# Nanobody mutations at the surface of an archaeal cyclophilin-like protein

Target, an archaeal cyclophilin TM1367-like domain-containing protein: MRTMRIRITVEGKGHATGELDDRNPESARRIYDSLPIEGRALLWMEEVYFDIPLDLDYENPSDSASPGDISYWPPGYALCIFFGSTQPYSPVNHIGRITKNLELFFSVDEGDRIIIEREE

Starting nanobody: DVQLVESGGGLVQPGGSLRLSCAASGDISSIQAVGWYRQAPGKQRELVATIMDDGRTNYADSVKGRFTISRDNAKNTVYLQMNSLRPEDTAVYYCNAGALTGDGFHRSYWGQGTLVTVSS

This is the structural model for those sequences.
């Protein structure tokens, strides 16, 4: 299986590494194929999210999240990064995990520019 | 707009109790979650407790069993009951409300905070 590694940059603050997985494989593939993606950070408790230009349906949704989960939230058309104990408001498609520098996301403010790109 | 006003902070001895209040006013019908955060001097802000509009609650491990979040819908007020207080609970406590706008999921509102000091 090909590793779908991503780099997540918070402009002016640093970067983290993530890897997509097979919990929601079609959602993960669609997002990976759409990279690079940019957005302005919104915060939901200890979750960073922003809308992306993809309209994906629920695939294998989950009601819960763990620190490091990277997910897609269909109602908000949003990519989500869970970095603390926060639970999703409604089910999400988990698509991957942060593998390096999860602590970066504790420094994110609303409006920060976030860039997600393939990391080869 | 939503305005949040925290109250109930103060000086308390170790083992004591305090109840914090977060009174909401303005366009509050869209609020989907309220969270309490705290920030001690020189430390990152941390999420302590959340309550969602459907009643689900979540707590940080450091406060589980000692703190209780609750809501009075008639008063548009969220409470944090803090029991068995310890010196490490000393912090400014902030209320945060999450609301949806348009097609997106947006976090929008913070109070100005209330100081809790636990000291002999």
């Amino acid at each position: 299986m090909r590793t779908m590694r991503i780099r997540i940059t918070v402009e002016g603050k640093g970067h983290a590494t993530g890897e997509l997985d097979d919990r929601n494989p079609e959602s993960a593939r669609r997002i990976y194929d759409s990279l690079p993606i940019e957005g302005r950070a919104l915060l939901w408790m200890e979750e960073v999210y922003f809308d992306i230009p993809l309209d994906l349906d629920y695939e294998n949704p989950s009601d819960s999240a763990s620190p490091g989960d990277i997910s897609y939230w269909p109602p908000g058309y949003a990519l989500c990064i869970f970095f603390g104990s926060t639970q999703p408001y409604s089910p999400v498609n988990h698509i991957g995990r942060i593998t390096k520098n999860l602590e970066l996301f504790f420094s994110v403010d609303e409006g920060d520019r976030i860039i997600i790109e393939r990391e080869e | 707009d939503v305005q949040l006003v925290e109250s109930g902070g103060g000086l308390v001895q170790p083992g004591g109790s305090l109840r914090l209040s977060c009174a909401a006013s303005g366009d509050i019908s869209s609020i989907q979650a309220v969270g309490w955060y705290r920030q001690a001097p020189g430390k990152q802000r941390e999420l302590v407790a959340t309550i969602m509009d459907d009643g689900r609650t979540n707590y940080a491990d450091s406060v589980k069993g000692r703190f209780t979040i609750s809501r009075d819908n008639a008063k548009n007020t969220v409470y944090l009951q803090m029991n068995s207080l310890r010196p490490e609970d000393t912090a400014v406590y902030y209320c945060n409300a999450g609301a949806l706008t348009g097609d997106g999921f947006h976090r929008s509102y913070w109070g100005q905070g209330t100081l809790v000091t636990v000291s002999s």

The target site comprised strand residues L42, L43, W44, Y49 and W73, helical residues including P75 and G76, and loop residues including M45, E46 and S85 to Y89. Numbering is sequential along each chain, without an antibody scheme, and all mutations were in the binder. Binding was never measured; all structures and outcomes were computed.

## CDR1 and CDR2 at target M45 and Y89

The variant with D to H at position 53 was set against the starting design, and its predicted binding was far inferior. This CDR2 aspartate had lain against target Y89 and hydrogen-bonded to it. The variant could not be placed reliably on the target, suggesting that an imidazole substituted poorly for the compact carboxylate.

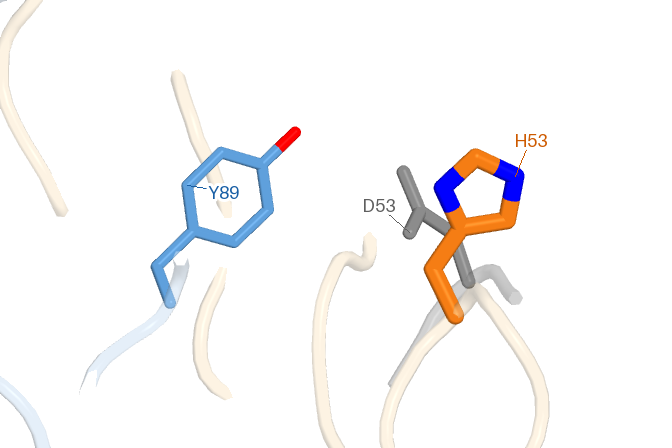
D to H at position 53 beside target Y89, with the old side chain gray, the new one orange and target residues blue. The close-ups each come from a single predicted structure, whose polar contacts are dashed; the text follows the consensus of the predictions, so the two can differ.

Following A to T at position 33, M to I at 52 and N to M at 96, predicted affinity fell sharply. Binder A33 had rested on target W44 and binder M52 on target Q87 and Y89, while binder N96 only grazed target M45. No dependable complex emerged. Branching at 33 or 52 may have crowded the aromatic rings, but the effects were not separated.

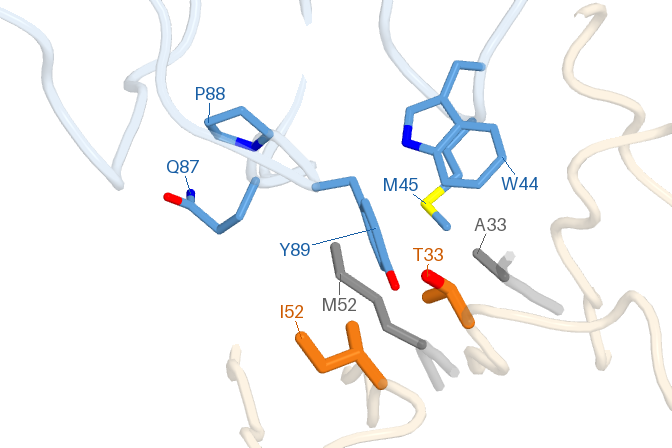
A to T at position 33 and M to I at 52, with target W44, M45, Q87 and Y89.

The change G to L at position 35, in CDR1, was predicted to be strongly destabilizing for binding. The glycine had just reached target M45, and with leucine the binding geometry became uncertain. There may have been no room for a side chain.

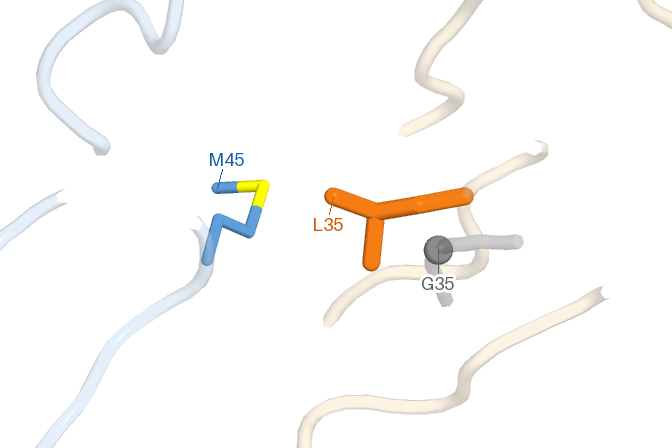
G to L at position 35 near target M45.

Combining A to S at position 33, T to Q at 50 and D to T at 103 gave a looser predicted binder than the running best. Binder A33 and T50 had met target W44 and M45, respectively, whereas binder D103 had no consistent partner. Added polarity beside these hydrophobic residues was a possible cause, although the variant's placement was unreliable.

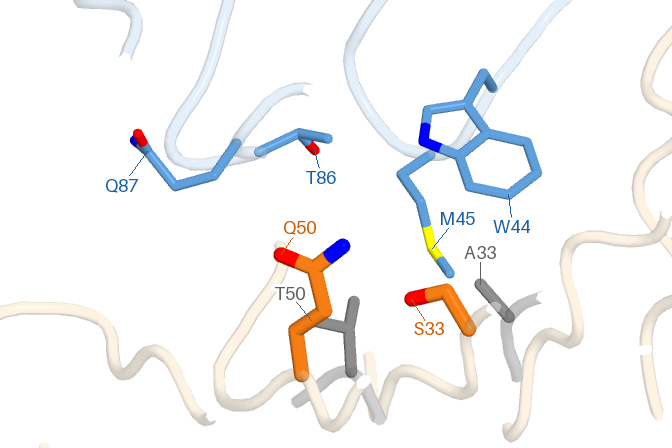
A to S at position 33 and T to Q at 50, with target W44, M45, T86 and Q87.

Against the running best, the variant with G to N at position 35 showed far inferior predicted binding. Like leucine, polar asparagine gave no trustworthy arrangement near target M45, which pointed to size or backbone freedom more than polarity.

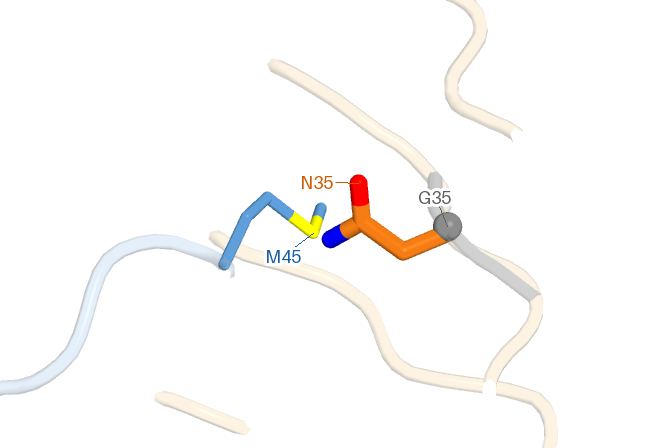
G to N at position 35 near target M45, overlaid on the earlier design's pose.

After T to I at position 50, predicted affinity decreased steeply. This CDR2 threonine had sat against target M45, and the variant had no well-defined binding mode. Isoleucine ordinarily suits a methionine neighbor, so its extra length may have been the obstacle.

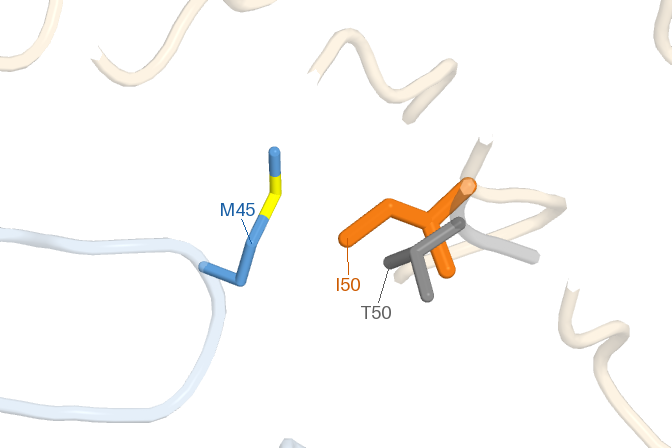
T to I at position 50 beside target M45.

## CDR3 and CDR1 around target W44

Together, G to Q at position 98, G to N at 104 and S to Q at 108 were predicted to stabilize binding. Binder Q98 lay against target W44 and M45, where glycine had only brushed W44. Binder N104, previously without a steady partner, lightly touched target Y49 and G76, and binder Q108 added a slight contact with target L43 to that with E110. Framework Y37 lost its packing against target M45. Filling space beside W44 plausibly helped, but no mutation was isolated. All three were carried forward.

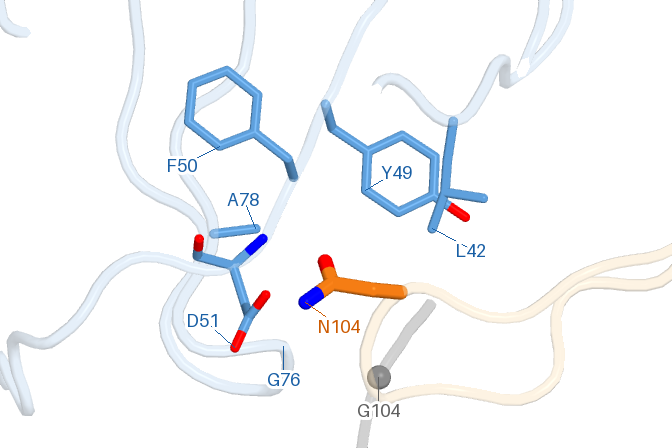
G to N at position 104, with target residues including L42, Y49 and G76.

With H to F at position 106, the nanobody was a tighter predicted binder than the running best. Histidine had only skimmed target L43, Y49 and E110. Phenylalanine nestled against target W44 and Y89, and its backbone hydrogen-bonded to target Y49. A nonpolar ring apparently suited this aromatic cluster, even though binder Q32 lost contact with target W44 and binder D53 with target Y89. The mutation was retained.

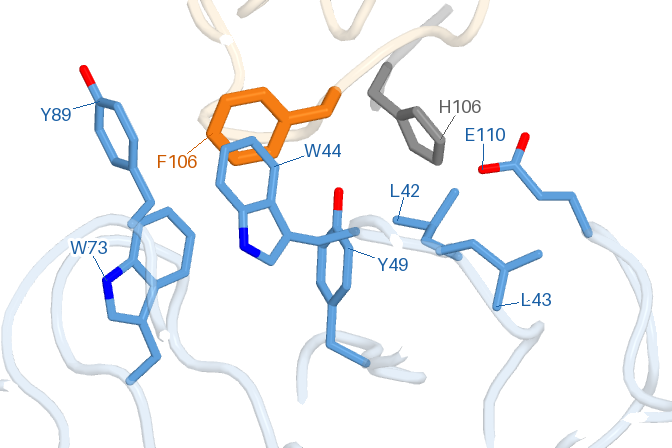
H to F at position 106 among target W44, Y49, W73 and Y89.

The variant with Q to A at position 32 was compared with the running best, and its predicted binding was far superior. Glutamine had contacted and hydrogen-bonded to target Y89; alanine gave up that bond but fitted against both W44 and Y89. Binder D53 regained its packing and hydrogen bond with target Y89, and binder F106 gained packing against target Y49. The smaller CDR1 residue probably let its neighbors settle closer. This variant became the running best.

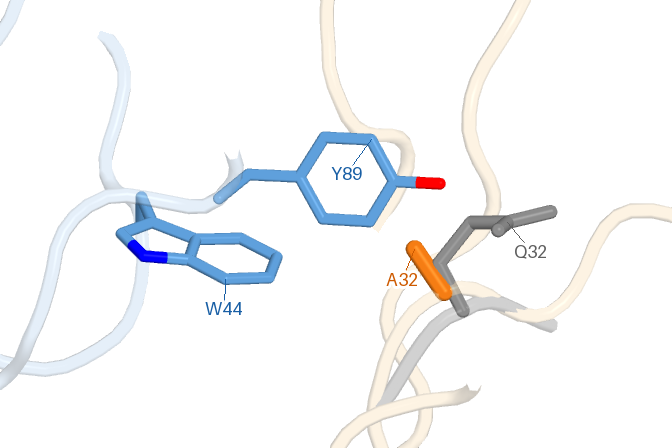
Q to A at position 32 beside target W44 and Y89.

## The aromatic cluster and adjoining target loops

Following N to Y at position 58, Y to L at 59 and F to Y at 106, predicted affinity dropped greatly. Binder N58 had hydrogen-bonded to the side chain and backbone of target S85, which binder Y59 scarcely reached. Binder F106 had sat among target W44, Y49, W73 and Y89. No credible complex was obtained; losing the amide at 58 or burying a hydroxyl at 106 could have contributed.

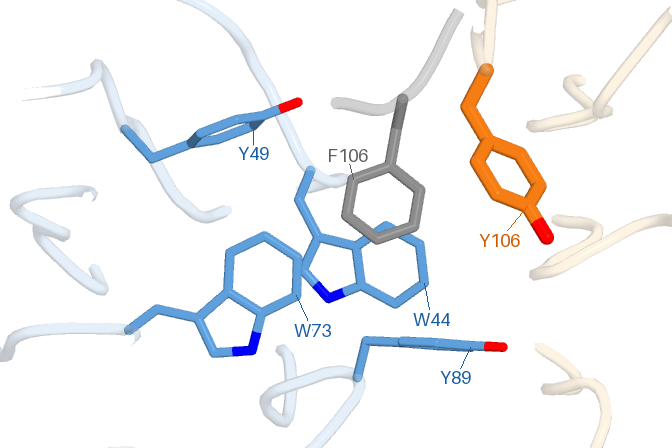
F to Y at position 106, overlaid on the earlier design's pose, with target W44, Y49, W73 and Y89.

The change A to L at position 32 proved strongly destabilizing for modelled binding. Leucine kept contact with target Y89 but not W44. Binder D53 and L100 lost their packing against target Y89, and binder N58 its packing against target S85. Like glutamine, leucine seemed too large to let the surrounding residues close in.

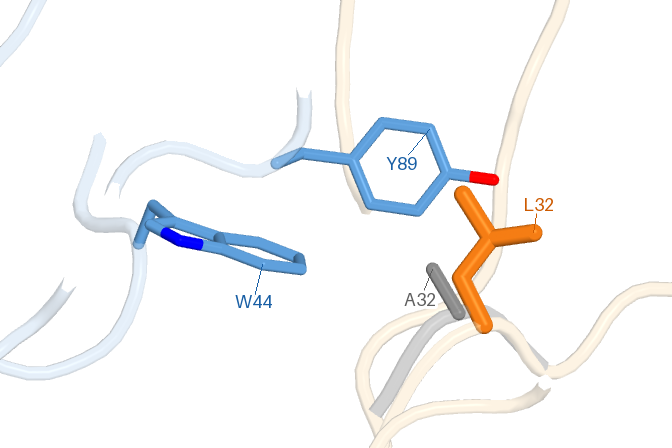
A to L at position 32 beside target W44 and Y89.

Introducing M to F at position 52, R to E at 56 and L to Y at 100 produced a much looser predicted binder. Binder M52 had contacted target W44 and Q87, binder R56 had hydrogen-bonded to the backbone of target P88 and Y89, and binder L100 had leaned on target Y89. Glutamate cannot donate such bonds, and the rings added bulk, but the poorly defined complex left the cause unresolved.

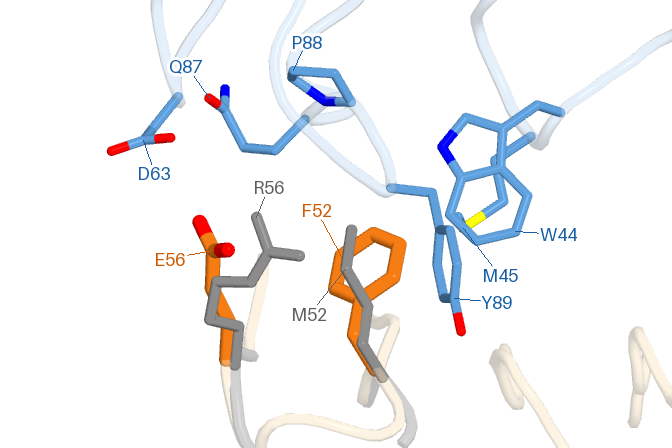
M to F at position 52 and R to E at 56, overlaid on the earlier design's pose, with target W44, D63, Q87, P88 and Y89.

The variant with R to K at position 56, Q to F at 98 and F to H at 106 was far inferior to the running best in predicted binding. It could not be positioned with confidence. Lysine offered fewer donors to the target backbone, and phenylalanine at 98 added bulk beside target W44. Returning to histidine undid an earlier gain and probably contributed.

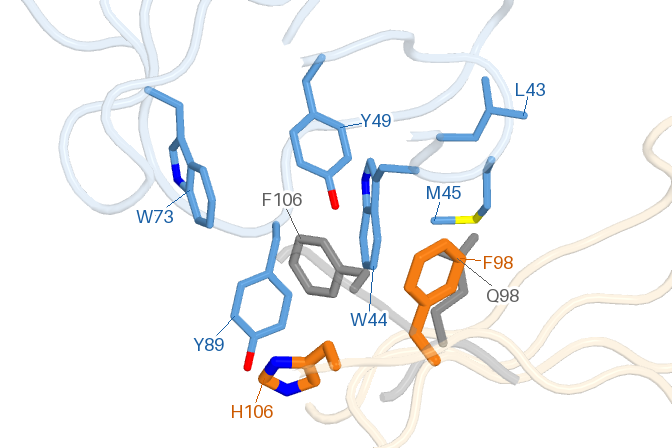
F to H at position 106 and Q to F at 98, overlaid on the earlier design's pose, with target W44, M45, Y49, W73 and Y89.

After T to V at position 50, predicted affinity was essentially maintained. Valine met target M45 as the similarly shaped threonine had, implying that size mattered more than the hydroxyl. The running best kept threonine.

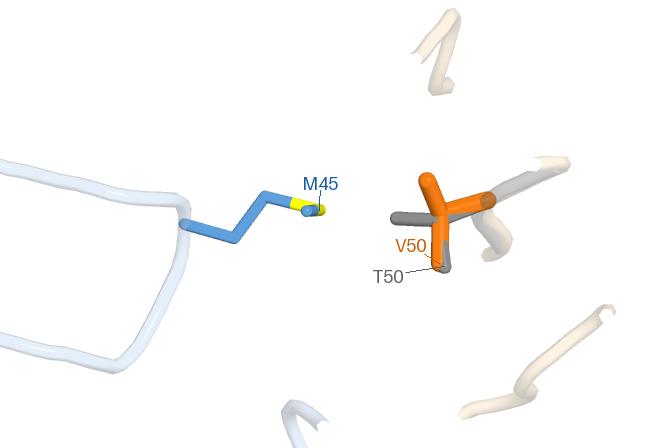
T to V at position 50 beside target M45.

In combination, D to G at position 53, N to D at 104 and F to L at 106 were predicted to destabilize binding severely. Binder N104 had by now settled against target W73 and P75, hydrogen-bonding to the P75 backbone. The variant removed that amide donor, the carboxylate facing target Y89 and the ring within the aromatic cluster. Its placement was uncertain, and any of these losses could have mattered.

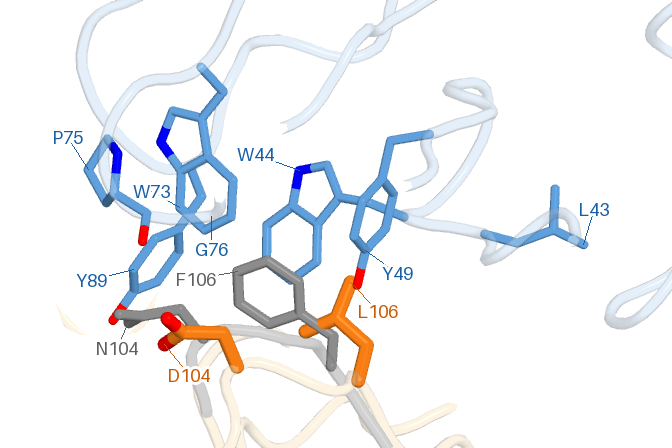
F to L at position 106 and N to D at 104, with target W44, Y49, W73, P75 and Y89.

With T to Y at position 50, M to Y at 52 and Q to Y at 108, the nanobody was a far looser predicted binder than the running best. Yet the tyrosines preserved the old contacts. Binder Y52 added a hydrogen bond to the backbone of target Q87, while binder Y108 added one to that of target M45 and packed against target L43. These contacts did not explain the decline.

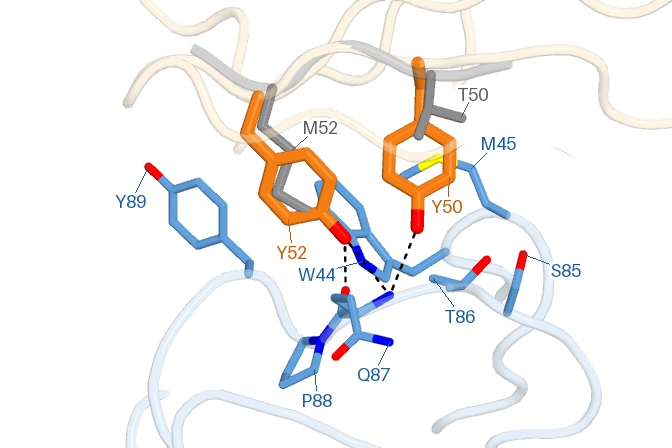
M to Y at position 52 and T to Y at 50, with target W44, M45, Q87 and Y89.

## The complete interface

The best design overall carried A32, Q98, N104, F106 and Q108, and was predicted to bind far better than the starting nanobody, with a confidently modelled interface.

Final nanobody: DVQLVESGGGLVQPGGSLRLSCAASGDISSIAAVGWYRQAPGKQRELVATIMDDGRTNYADSVKGRFTISRDNAKNTVYLQMNSLRPEDTAVYYCNAQALTGDNFFRQYWGQGTLVTVSS

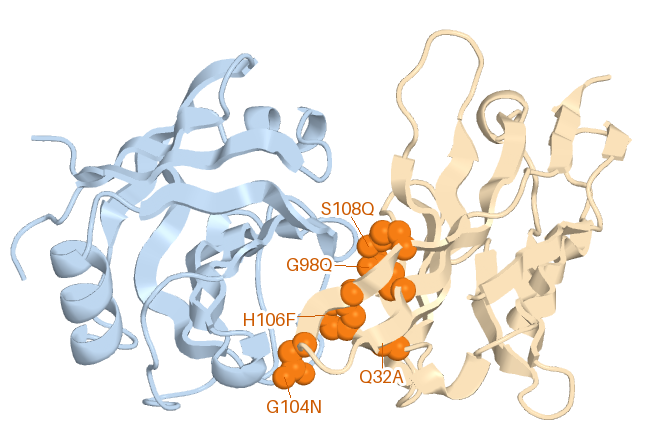
The final complex, with the target pale blue, the binder pale orange and side chains that differ from the start as orange spheres.

The predictions favored a close fit around the target's W44, Y49, W73 and Y89. Single mutations supported phenylalanine at binder position 106 within this cluster, alanine at 32 beside it and aspartate at 53 bonded to target Y89. Facing target M45, they favored glycine at 35 and a small threonine or valine at 50.

Support was less direct for binder A33, M52 and Q98 against target W44, and for binder L100 and F105 against target Y89 and L42, respectively. The same held for hydrogen bonds from binder R56, N58, N104 and Q108 to the target backbone at P88 and Y89, S85, P75 and L43, respectively.

The predictions argued against larger side chains at binder positions 32, 35 and 50, histidine at 53 or 106 and, less certainly, new aromatic rings at 52. Additional contacts alone did not ensure tighter predicted binding.